# Nanobody substitutions at the surface of a Flavobacterium sorting domain protein

The target was the secretion system C-terminal sorting domain-containing protein from Flavobacterium psychrotolerans.

Target sequence: MGSACKAHTEDLSNNTFIQGHVNFYPNPTFSKINIDLGNQSNFIGSKIKVTNILGQEIYNSMISQQIIEIPLSSIATRGLYFISLINGENKVITTKKIFLN

Starting nanobody, numbered sequentially along the chain: QVQLVESGGGVVQPGRSLRLSCAASGSTSSIDAMGWYRQAPGKQRELVASIDTDDDRTNYADSVKGRFTISRDNSKNTMYLQMNSLKPEDTAVYYCYAVSLYDDGYYYNGYEVYWGQGTQVTVSS

Predicted structure:
């Protein structure tokens, strides 16, 4: 379980996300999911990727603001998906399991 | 590490039923979802059913809804697919899968999808 309540990494550099401050909601969802990066000043150059169970990327977007809204029901059928946050150094910071009902 | 073993496939006539089983072993407490995909000859692997291990919420492909039921037995780490009213178009290799989320020592960023070897279901007269 990779929940927002379990912080693994303290920031030891100027540009490190703190993954415990990233929230994904609602989950499950019938339509859209929100990703709140928290009060982090270094999300520029980061991106969001959505992947289905077969490993196919179905959505990506560059991050331009603290709260990102993904209209899952418009781009995917019901089922299980993975949403990954990727920082500006191309490192996957967190991945969440999301059910689209 | 999770290992998945399917059983219960076979040859049946249209209108009959089969029950597939998927036994999970290894790091089974880390499993966050399970389900079934199938692949017919010349086609891509497609979703059949899934179940979330946190709340047992299920999802079904439209083509099987009302005919197939996914369930699991937590005491045996086994997932089942009850397939009723089978049709020739259900002929495929059925794969169980399991998903685990984990970290890489720094971030909660990883996931692994585990697949079984598959079991053949053939629906023909």
């Amino acid at each position: 379980m990779g929940s927002a309540c379990k912080a693994h990494t303290e920031d030891l550099s100027n540009n490190t996300f703190i993954q415990g401050h990233v929230n994904f909601y609602p989950n499950p969802t019938f339509s859209k999911i929100n990703i709140d990066l928290g009060n982090q000043s270094n999300f520029i150059g980061s991106k969001i990727k959505v992947t289905n169970i077969l490993g196919q990327e179905i959505y990506n977007s560059m991050i331009s603001q603290q709260i990102i809204e993904i209209p899952l029901s418009s781009i995917a059928t019901r089922g299980l998906y993975f949403i990954s946050l990727i920082n500006g150094e191309n490192k996957v910071i967190t991945t969440k399991k999301i059910f689209l009902n | 590490q999770v290992q998945l073993v399917e059983s219960g496939g076979g040859v049946v006539q249209p209108g009959r039923s089969l029950r597939l089983s998927c036994a999970a072993s290894g790091s089974t407490s880390s499993i966050d979802a399970m389900g079934w995909y199938r692949q017919a000859p010349g086609k891509q692997r497609e979703l059949v059913a899934s179940i979330d291990t946190d709340d047992d919420r299920t999802n079904y492909a439209d083509s099987v809804k009302g005919r197939f039921t996914i369930s699991r037995d937590n005491s045996k780490n086994t997932m089942y697919l009850q397939m009723n009213s089978l049709k020739p178009e259900d002929t495929a290799v059925y794969y169980c899968y399991a998903v685990s989320l984990y970290d890489d020592g720094y971030y909660y960023n990883g996931y692994e999808v585990y697949w079984g070897q598959g079991t053949q279901v053939t629906v023909s007269s």

Every structure and binding effect described here was computed, not measured.

## The CDR2 and CDR3 contacts

The first mutant, Arg57→Asp/Val99→Leu/Asp103→Pro, ranked lower than the starting nanobody, which remained the baseline. Binder Arg57 had rested against target Pro28 and Val99 against target Ile53 and Phe82, while Asp103 only grazed target His8. The mutant could not be placed reliably. A larger leucine may have crowded the hydrophobic patch, or proline may have distorted CDR3, but the individual effects could not be separated.

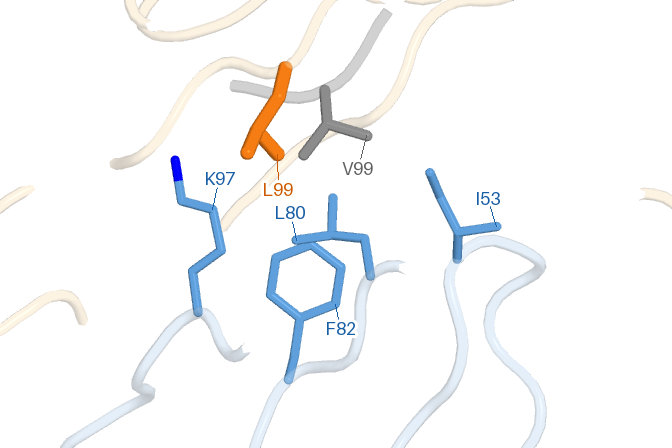
Val99→Leu with target Ile53, Leu80, Phe82 and Lys97, showing the old side chain in gray, the new one in orange and the target's residues in blue. Each close-up shows one of several predicted models, with close polar atoms joined by dashes; some don't hold up in repeat predictions, and the text doesn't count them.

Asp52→Thr/Asn109→Leu was a far poorer predicted binder. In CDR2, Asp52 had formed a salt bridge with target Lys97, and in CDR3, Asn109 had hydrogen-bonded to the backbone of target Val92. Threonine lacks the charge and leucine the polar amide, so both interactions were plausibly at risk, though no dependable complex emerged to confirm that.

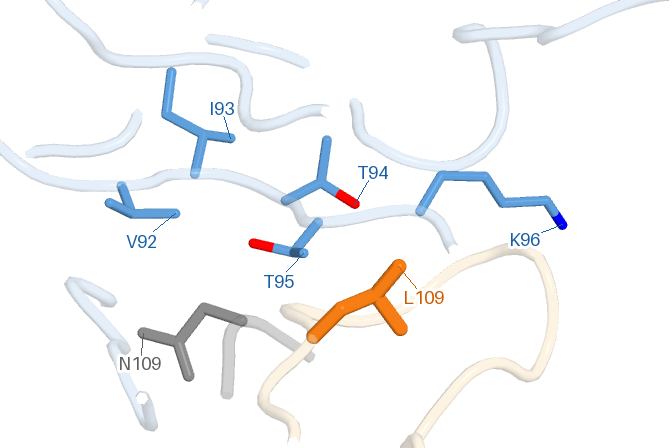
Asn109→Leu beside the target stretch from Val92 to Lys96.

With Tyr111→Trp alone, predicted affinity was essentially unchanged, and the baseline kept its tyrosine. This CDR3 ring lay against target Phe82 and Thr95. The larger indole preserved those contacts and reached target Thr51, while binder Val99 picked up target Leu80. The site evidently had room for tryptophan, but the added contact brought no clear benefit.

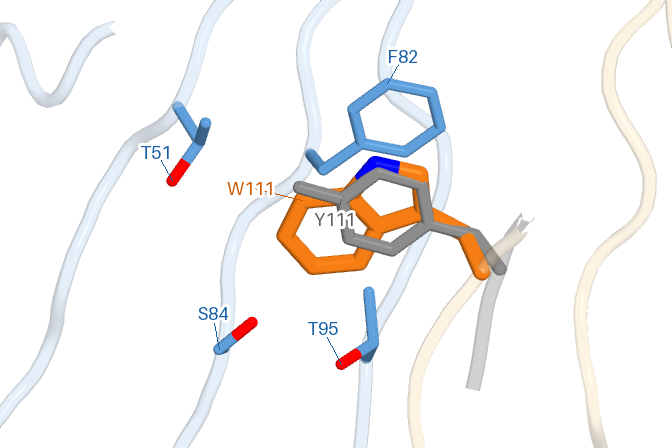
Tyr111→Trp among target Thr51, Phe82, Ser84 and Thr95.

## Around target Arg78, Leu80 and Phe82

Asn59→Thr/Tyr97→Trp ranked higher and became the baseline. Asn59 in CDR2 had only skimmed the target, whereas threonine sat against target Arg78 and hydrogen-bonded to target Asn101. At the base of CDR3, Trp97 kept the tyrosine's contact with target Ile53 and extended to target Leu80. A better-placed polar group and a broader ring over aliphatic side chains could each have helped, but neither was tested alone.

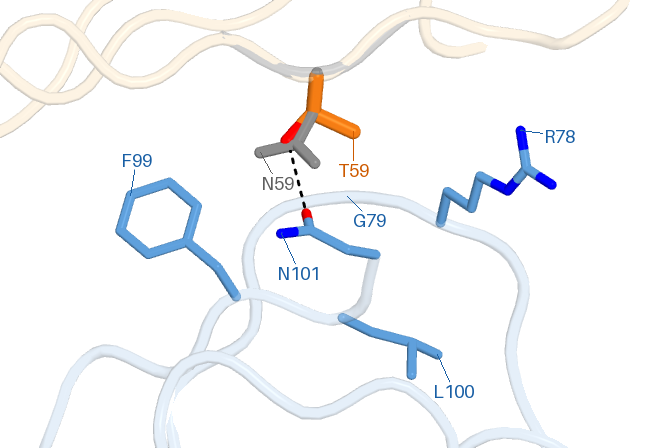
Asn59→Thr near target Arg78, Phe99 and Asn101, with the old binder laid onto the new pose.

Predicted affinity was lower for Val99→Ile/Tyr107→Arg/Tyr108→Leu, all in CDR3. In the baseline, Val99 touched target Phe82 and Tyr107 touched target Ile93. Tyr108 leaned on target Gln19 and used its backbone to hydrogen-bond with target Gln19, Thr94 and Thr95. Leucine could in principle keep backbone bonds, so altered packing or loop shape was a possible cause, but the mutant's binding mode was too uncertain to tell.

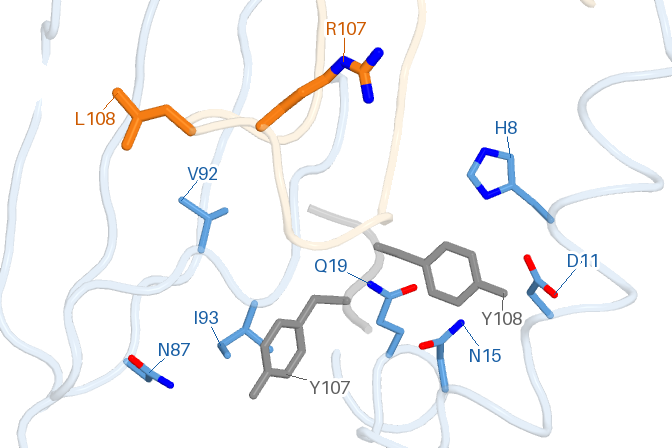
Tyr108→Leu and Tyr107→Arg laid onto the earlier design's pose, near target residues including Gln19, Val92 and Ile93.

Ser50→Asn/Tyr107→Asp/Tyr111→Trp made a better predicted binder, and all three substitutions were carried forward. Asn50 in CDR2 settled against target Phe99, which serine had hardly reached. Asp107 gave up the contact with target Ile93, and Trp111 exchanged a hydrogen bond to target Thr51 for packing there, still covering target Phe82 and Thr95. The nanobody also shifted, and framework Leu47 met target Arg78. Since Trp111 had been neutral on its own earlier, the gain probably came from the other substitutions or from the combination.

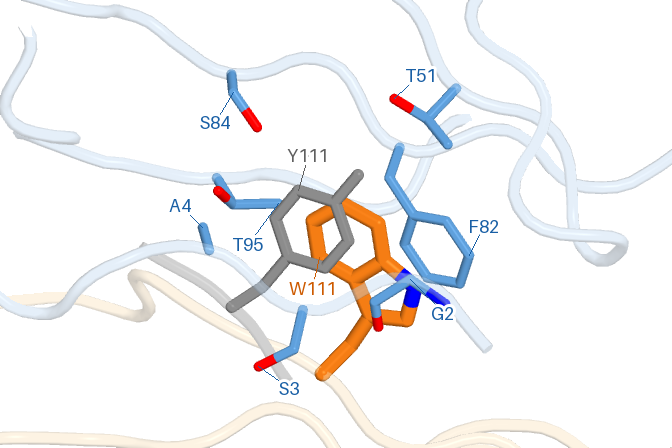
Tyr111→Trp with target Thr51, Phe82, Ser84 and Thr95, along with target Gly2 to Ala4.

## The loops facing target Lys97 and Phe82

The single CDR1 substitution Asp32→Ser ranked lower than this baseline. Both residues hydrogen-bonded to target Lys97 through their backbone, and serine replaced the aspartate's packing with a further hydrogen bond. A negative charge near the lysine may have been worth more than that bond, even though Asp32 formed no salt bridge in the baseline.

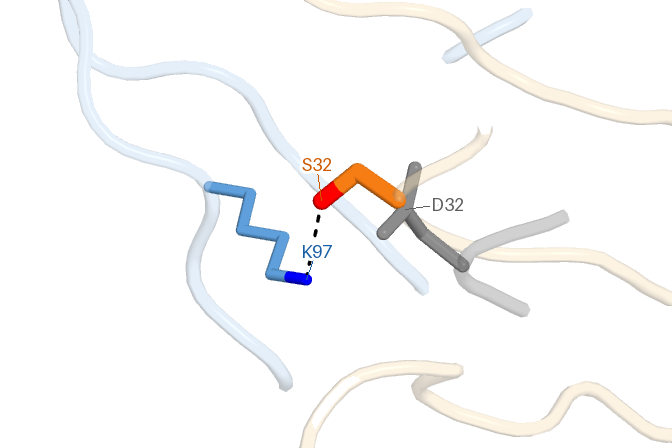
Asp32→Ser next to target Lys97.

For Val99→Ile/Asp103→Pro, predicted affinity was much lower. Binder Val99 had nestled against target Ile53 and Phe82, while Asp103 had no persistent partner, and the mutant gave no trustworthy pose. Isoleucine adds bulk, and proline restricts the backbone and removes its amide hydrogen, so either could have disturbed CDR3. Each had appeared in an earlier lower-ranking mutant, but never alone.

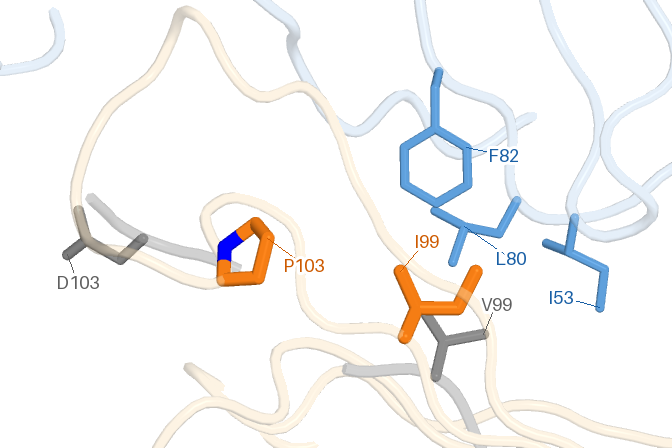
Val99→Ile and Asp103→Pro with target Ile53, Leu80 and Phe82.

Asp54→Tyr/Tyr108→Asn/Trp111→Thr was a poorer predicted binder. CDR2 lost the salt bridge from Asp54 to target Lys97, and the tyrosine found no lasting contact in its place. The small Thr111 retained target Phe82 but no longer spanned target Thr51 and Thr95. Binder position 108 was marginal before and after, making the lost charge pair and the lost ring the likelier causes.

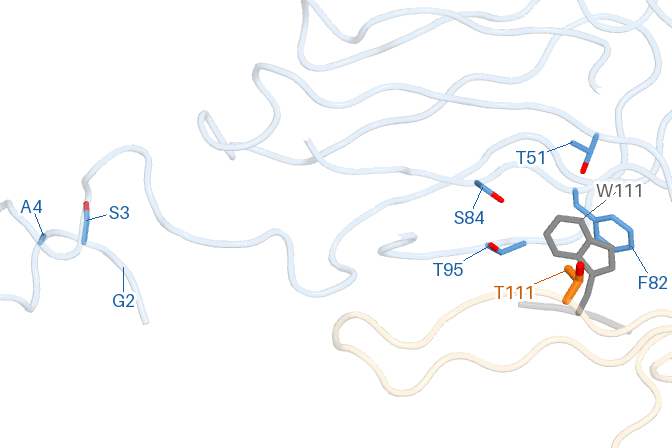
Trp111→Thr facing target Thr51, Phe82, Ser84 and Thr95.

## The edges of CDR2 and CDR3

Asp55→Asn gave higher predicted affinity and joined the baseline. It removed a negative charge from CDR2 with almost no change in shape. Neither residue held a stable contact with the target, so the contacts did not explain the gain, although it belonged to this substitution alone.

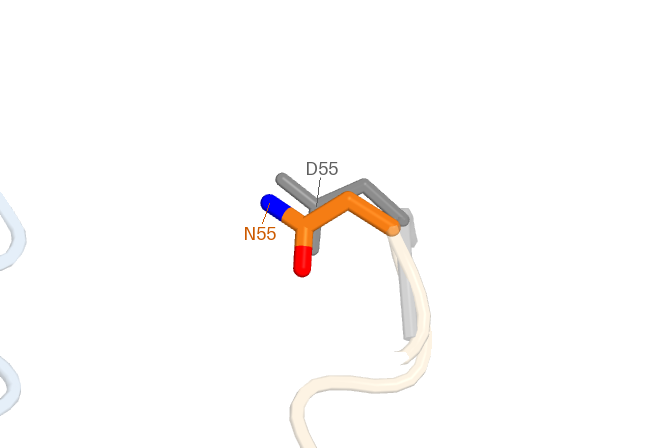
Asp55→Asn, with no target residue close enough to be drawn.

Arg57→Gly/Tyr106→Gly ranked higher, and both glycines were kept. Binder Arg57 had touched target Pro28 and Tyr106 had touched target His8, and both contacts disappeared. Elsewhere in CDR3, however, Leu101 and Asp103 came to rest on target Thr95, with Asp103 also hydrogen-bonding to its backbone. One reading is that shedding peripheral bulk, or gaining glycine's flexibility, let the loop fit the target strand more closely.

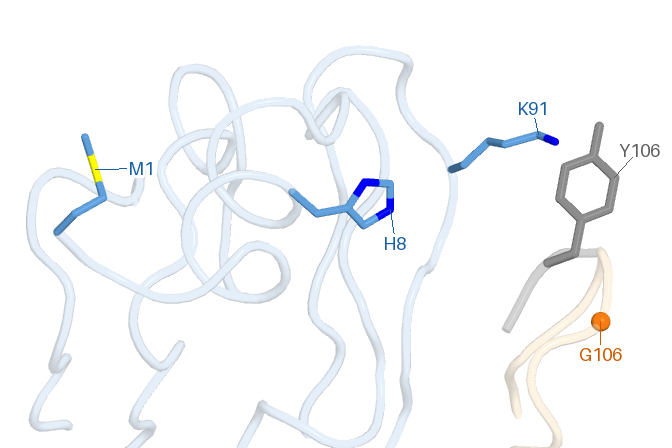
Tyr106→Gly near target Met1, His8 and Lys91.

## The target's Ile93–Lys97 strand and neighbouring hydrophobic patch

Against that baseline, Asp52→Pro/Asp103→Phe ranked far lower. Binder Asp52 had paired with target Lys97 and lain against target Phe99. Asp103 was by now closely engaged, with a salt bridge to target Lys96 and hydrogen bonds to target Gln19, Thr94 and the Thr95 backbone. No reliable pose was found, but taking carboxylates away from neighbouring lysines and offering nonpolar groups was a likely reason for the drop.

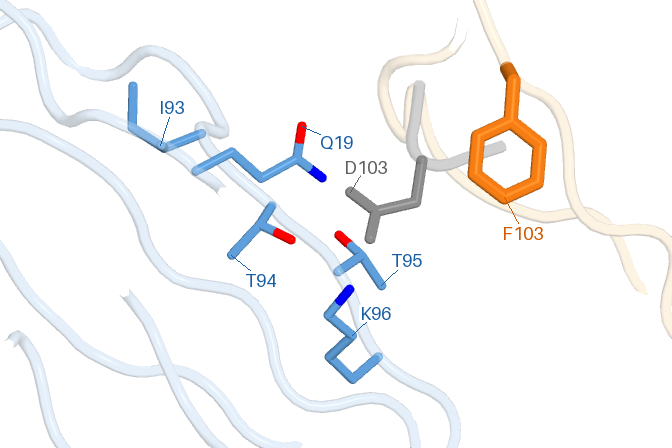
Asp103→Phe laid onto the earlier design's pose, beside target Gln19 and Ile93 to Lys96.

Asp32→Lys/Asn109→Arg had lower predicted affinity. Lys32 kept the backbone hydrogen bond to target Lys97 but placed a positive side chain against it. Arg109 still bonded to the backbone of target Val92 and Ile93, yet lost the packing on Val92 and the bond to target Thr95. Binder Asp107 and Tyr108 gained contacts, while Leu101 left target Thr95 and Asp103 lost its bonds to target Gln19 and Thr94. Charge repulsion and a rearranged CDR3 were both plausible costs.

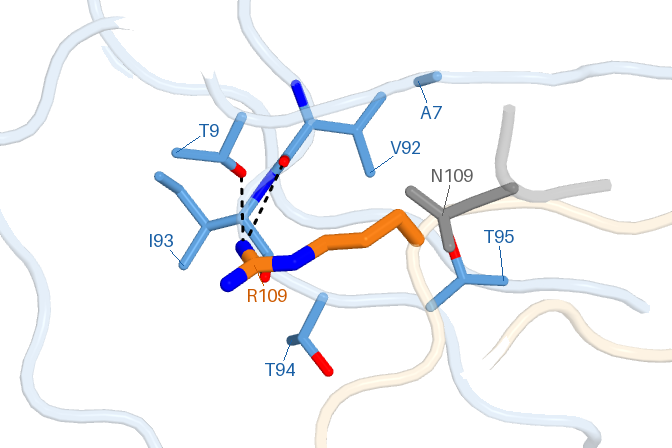
Asn109→Arg with target Ala7, Thr9 and Val92 to Thr95.

Trp97→Gln/Asp103→Glu/Asp107→Glu proved a much poorer predicted binder. Where tryptophan had covered target Ile53 and Leu80, the polar Gln97 scarcely reached Ile53. Glu103 held none of the aspartate's contacts despite having the same charge, suggesting that side-chain length mattered. Binder Tyr37, Val99 and Leu101 also lost packing. New contacts, including Glu107 on target Gln19 and Val113 on target Phe82, apparently did not compensate.

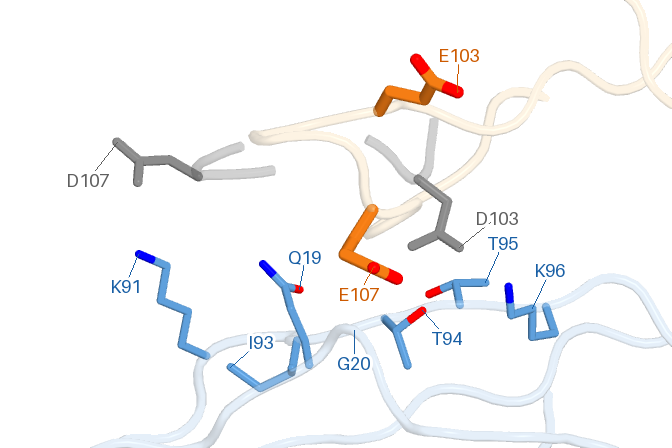
Asp103→Glu and Asp107→Glu near target Gln19, Lys91 and Ile93 to Lys96.

Predicted affinity was far lower with Trp97→Leu/Asn109→Trp. Leu97 stayed on target Ile53 but fell short of target Leu80. Trp109 abandoned the asparagine's hydrogen bonds along the strand and lay against target Cys5 and Lys6 instead. Binder Tyr37, Val99 and Leu101 again lost packing. Both reduced hydrophobic coverage and the release of position 109 from the strand may have contributed.

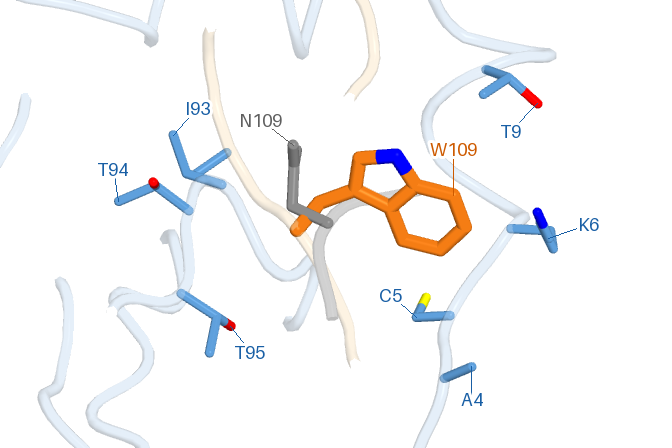
Asn109→Trp with target Cys5, Lys6 and Ile93 to Thr95, the old binder laid onto the new pose.

Thr59→Ala/Trp111→Phe ranked much lower. Lacking a hydroxyl, Ala59 lost the hydrogen bond to target Asn101, and it also left target Arg78. Phe111 kept target Thr51 and Phe82 but not Thr95. The nanobody moved, taking Leu47 off target Arg78 and bringing framework Lys65 near that like charge, while Val99 lost target Ile53 and Leu80. The penalty may therefore have been spread across the interface.

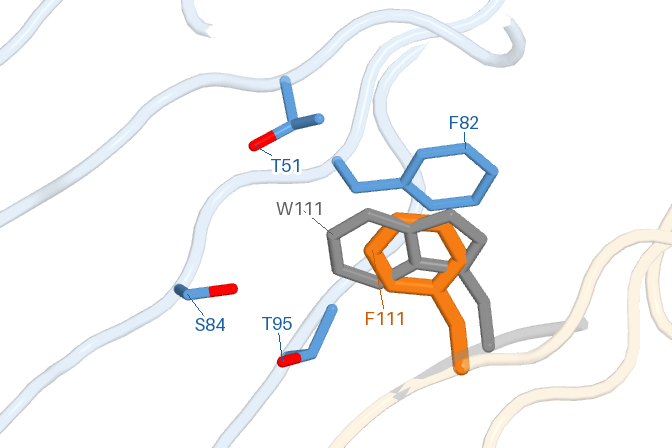
Trp111→Phe among target Thr51, Phe82, Ser84 and Thr95.

Leu101→Thr/Asn109→Leu was a far poorer predicted binder, leaving the baseline unchanged. Thr101 lost the leucine's contact with target Thr95, and Leu109 merely brushed the strand to which asparagine had hydrogen-bonded. Binder Asp103 also let go of target Gln19 and Thr94. CDR1 gained a salt bridge from Asp32 to target Lys97 and packing from Ala33 on target Phe99, seemingly too little to offset a looser CDR3.

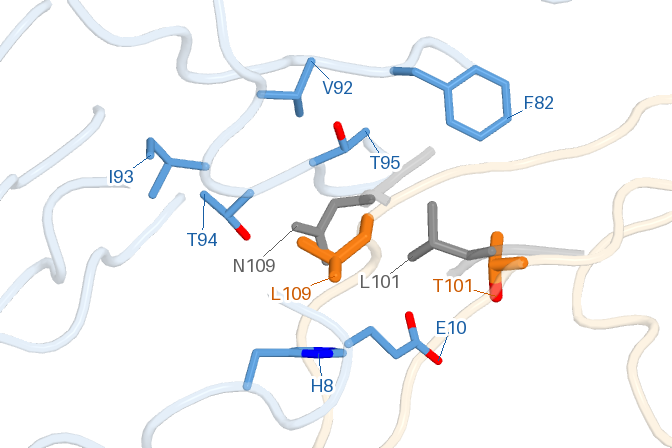
Asn109→Leu and Leu101→Thr near target Phe82 and Val92 to Thr95.

## The interface as a whole

The best design carried Ser50→Asn/Asp55→Asn/Arg57→Gly/Asn59→Thr/Tyr97→Trp/Tyr106→Gly/Tyr107→Asp/Tyr111→Trp. It ranked far higher than the starting nanobody, and its interface was predicted with confidence.

Final sequence: QVQLVESGGGVVQPGRSLRLSCAASGSTSSIDAMGWYRQAPGKQRELVANIDTDNDGTTYADSVKGRFTISRDNSKNTMYLQMNSLKPEDTAVYYCWAVSLYDDGGDYNGWEVYWGQGTQVTVSS

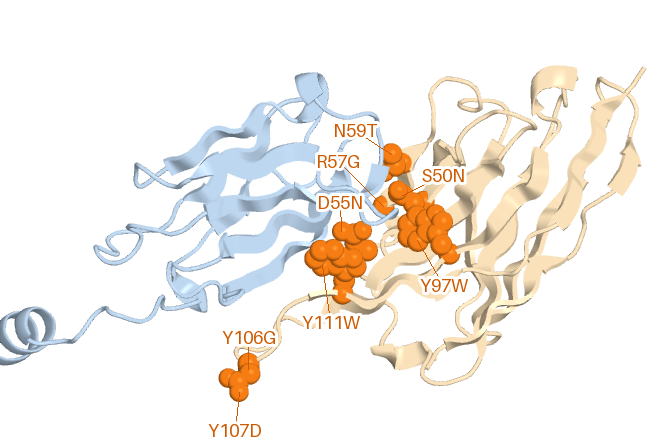
The whole final complex, with the target in pale blue, the binder in pale orange and the side chains that differ from the start as orange spheres.

The predictions favored broad hydrophobic coverage of target Ile53, Leu54, Leu80 and Phe82. Binder Trp97, Val99 and Trp111 supplied it, supported by Tyr37, Val113 and Trp115. Tyrosine and tryptophan were comparable at binder position 111 when compared directly.

They also favored short polar side chains along the target strand: binder Asp52 and Asp54 paired with target Lys97, Asp32 nearby, Asp103 paired with target Lys96, and Asn109 bonded to the backbone of target Val92 and Ile93. Toward the target's C-terminus, binder Asn50 met target Phe99 and Thr59 met target Asn101, while framework Asp62 paired with target Arg78. At the binder's edges, asparagine was preferred to aspartate at 55, and positions 57, 106 and 107 did not need their large side chains.

The predictions argued against removing the acids that faced the target's lysines, replacing Asn109, shrinking the residues at binder positions 97 or 111, enlarging Val99, or putting proline at 52 or 103. Most of these cautions came from combined substitutions, so they are firmer as a pattern than as verdicts on single residues.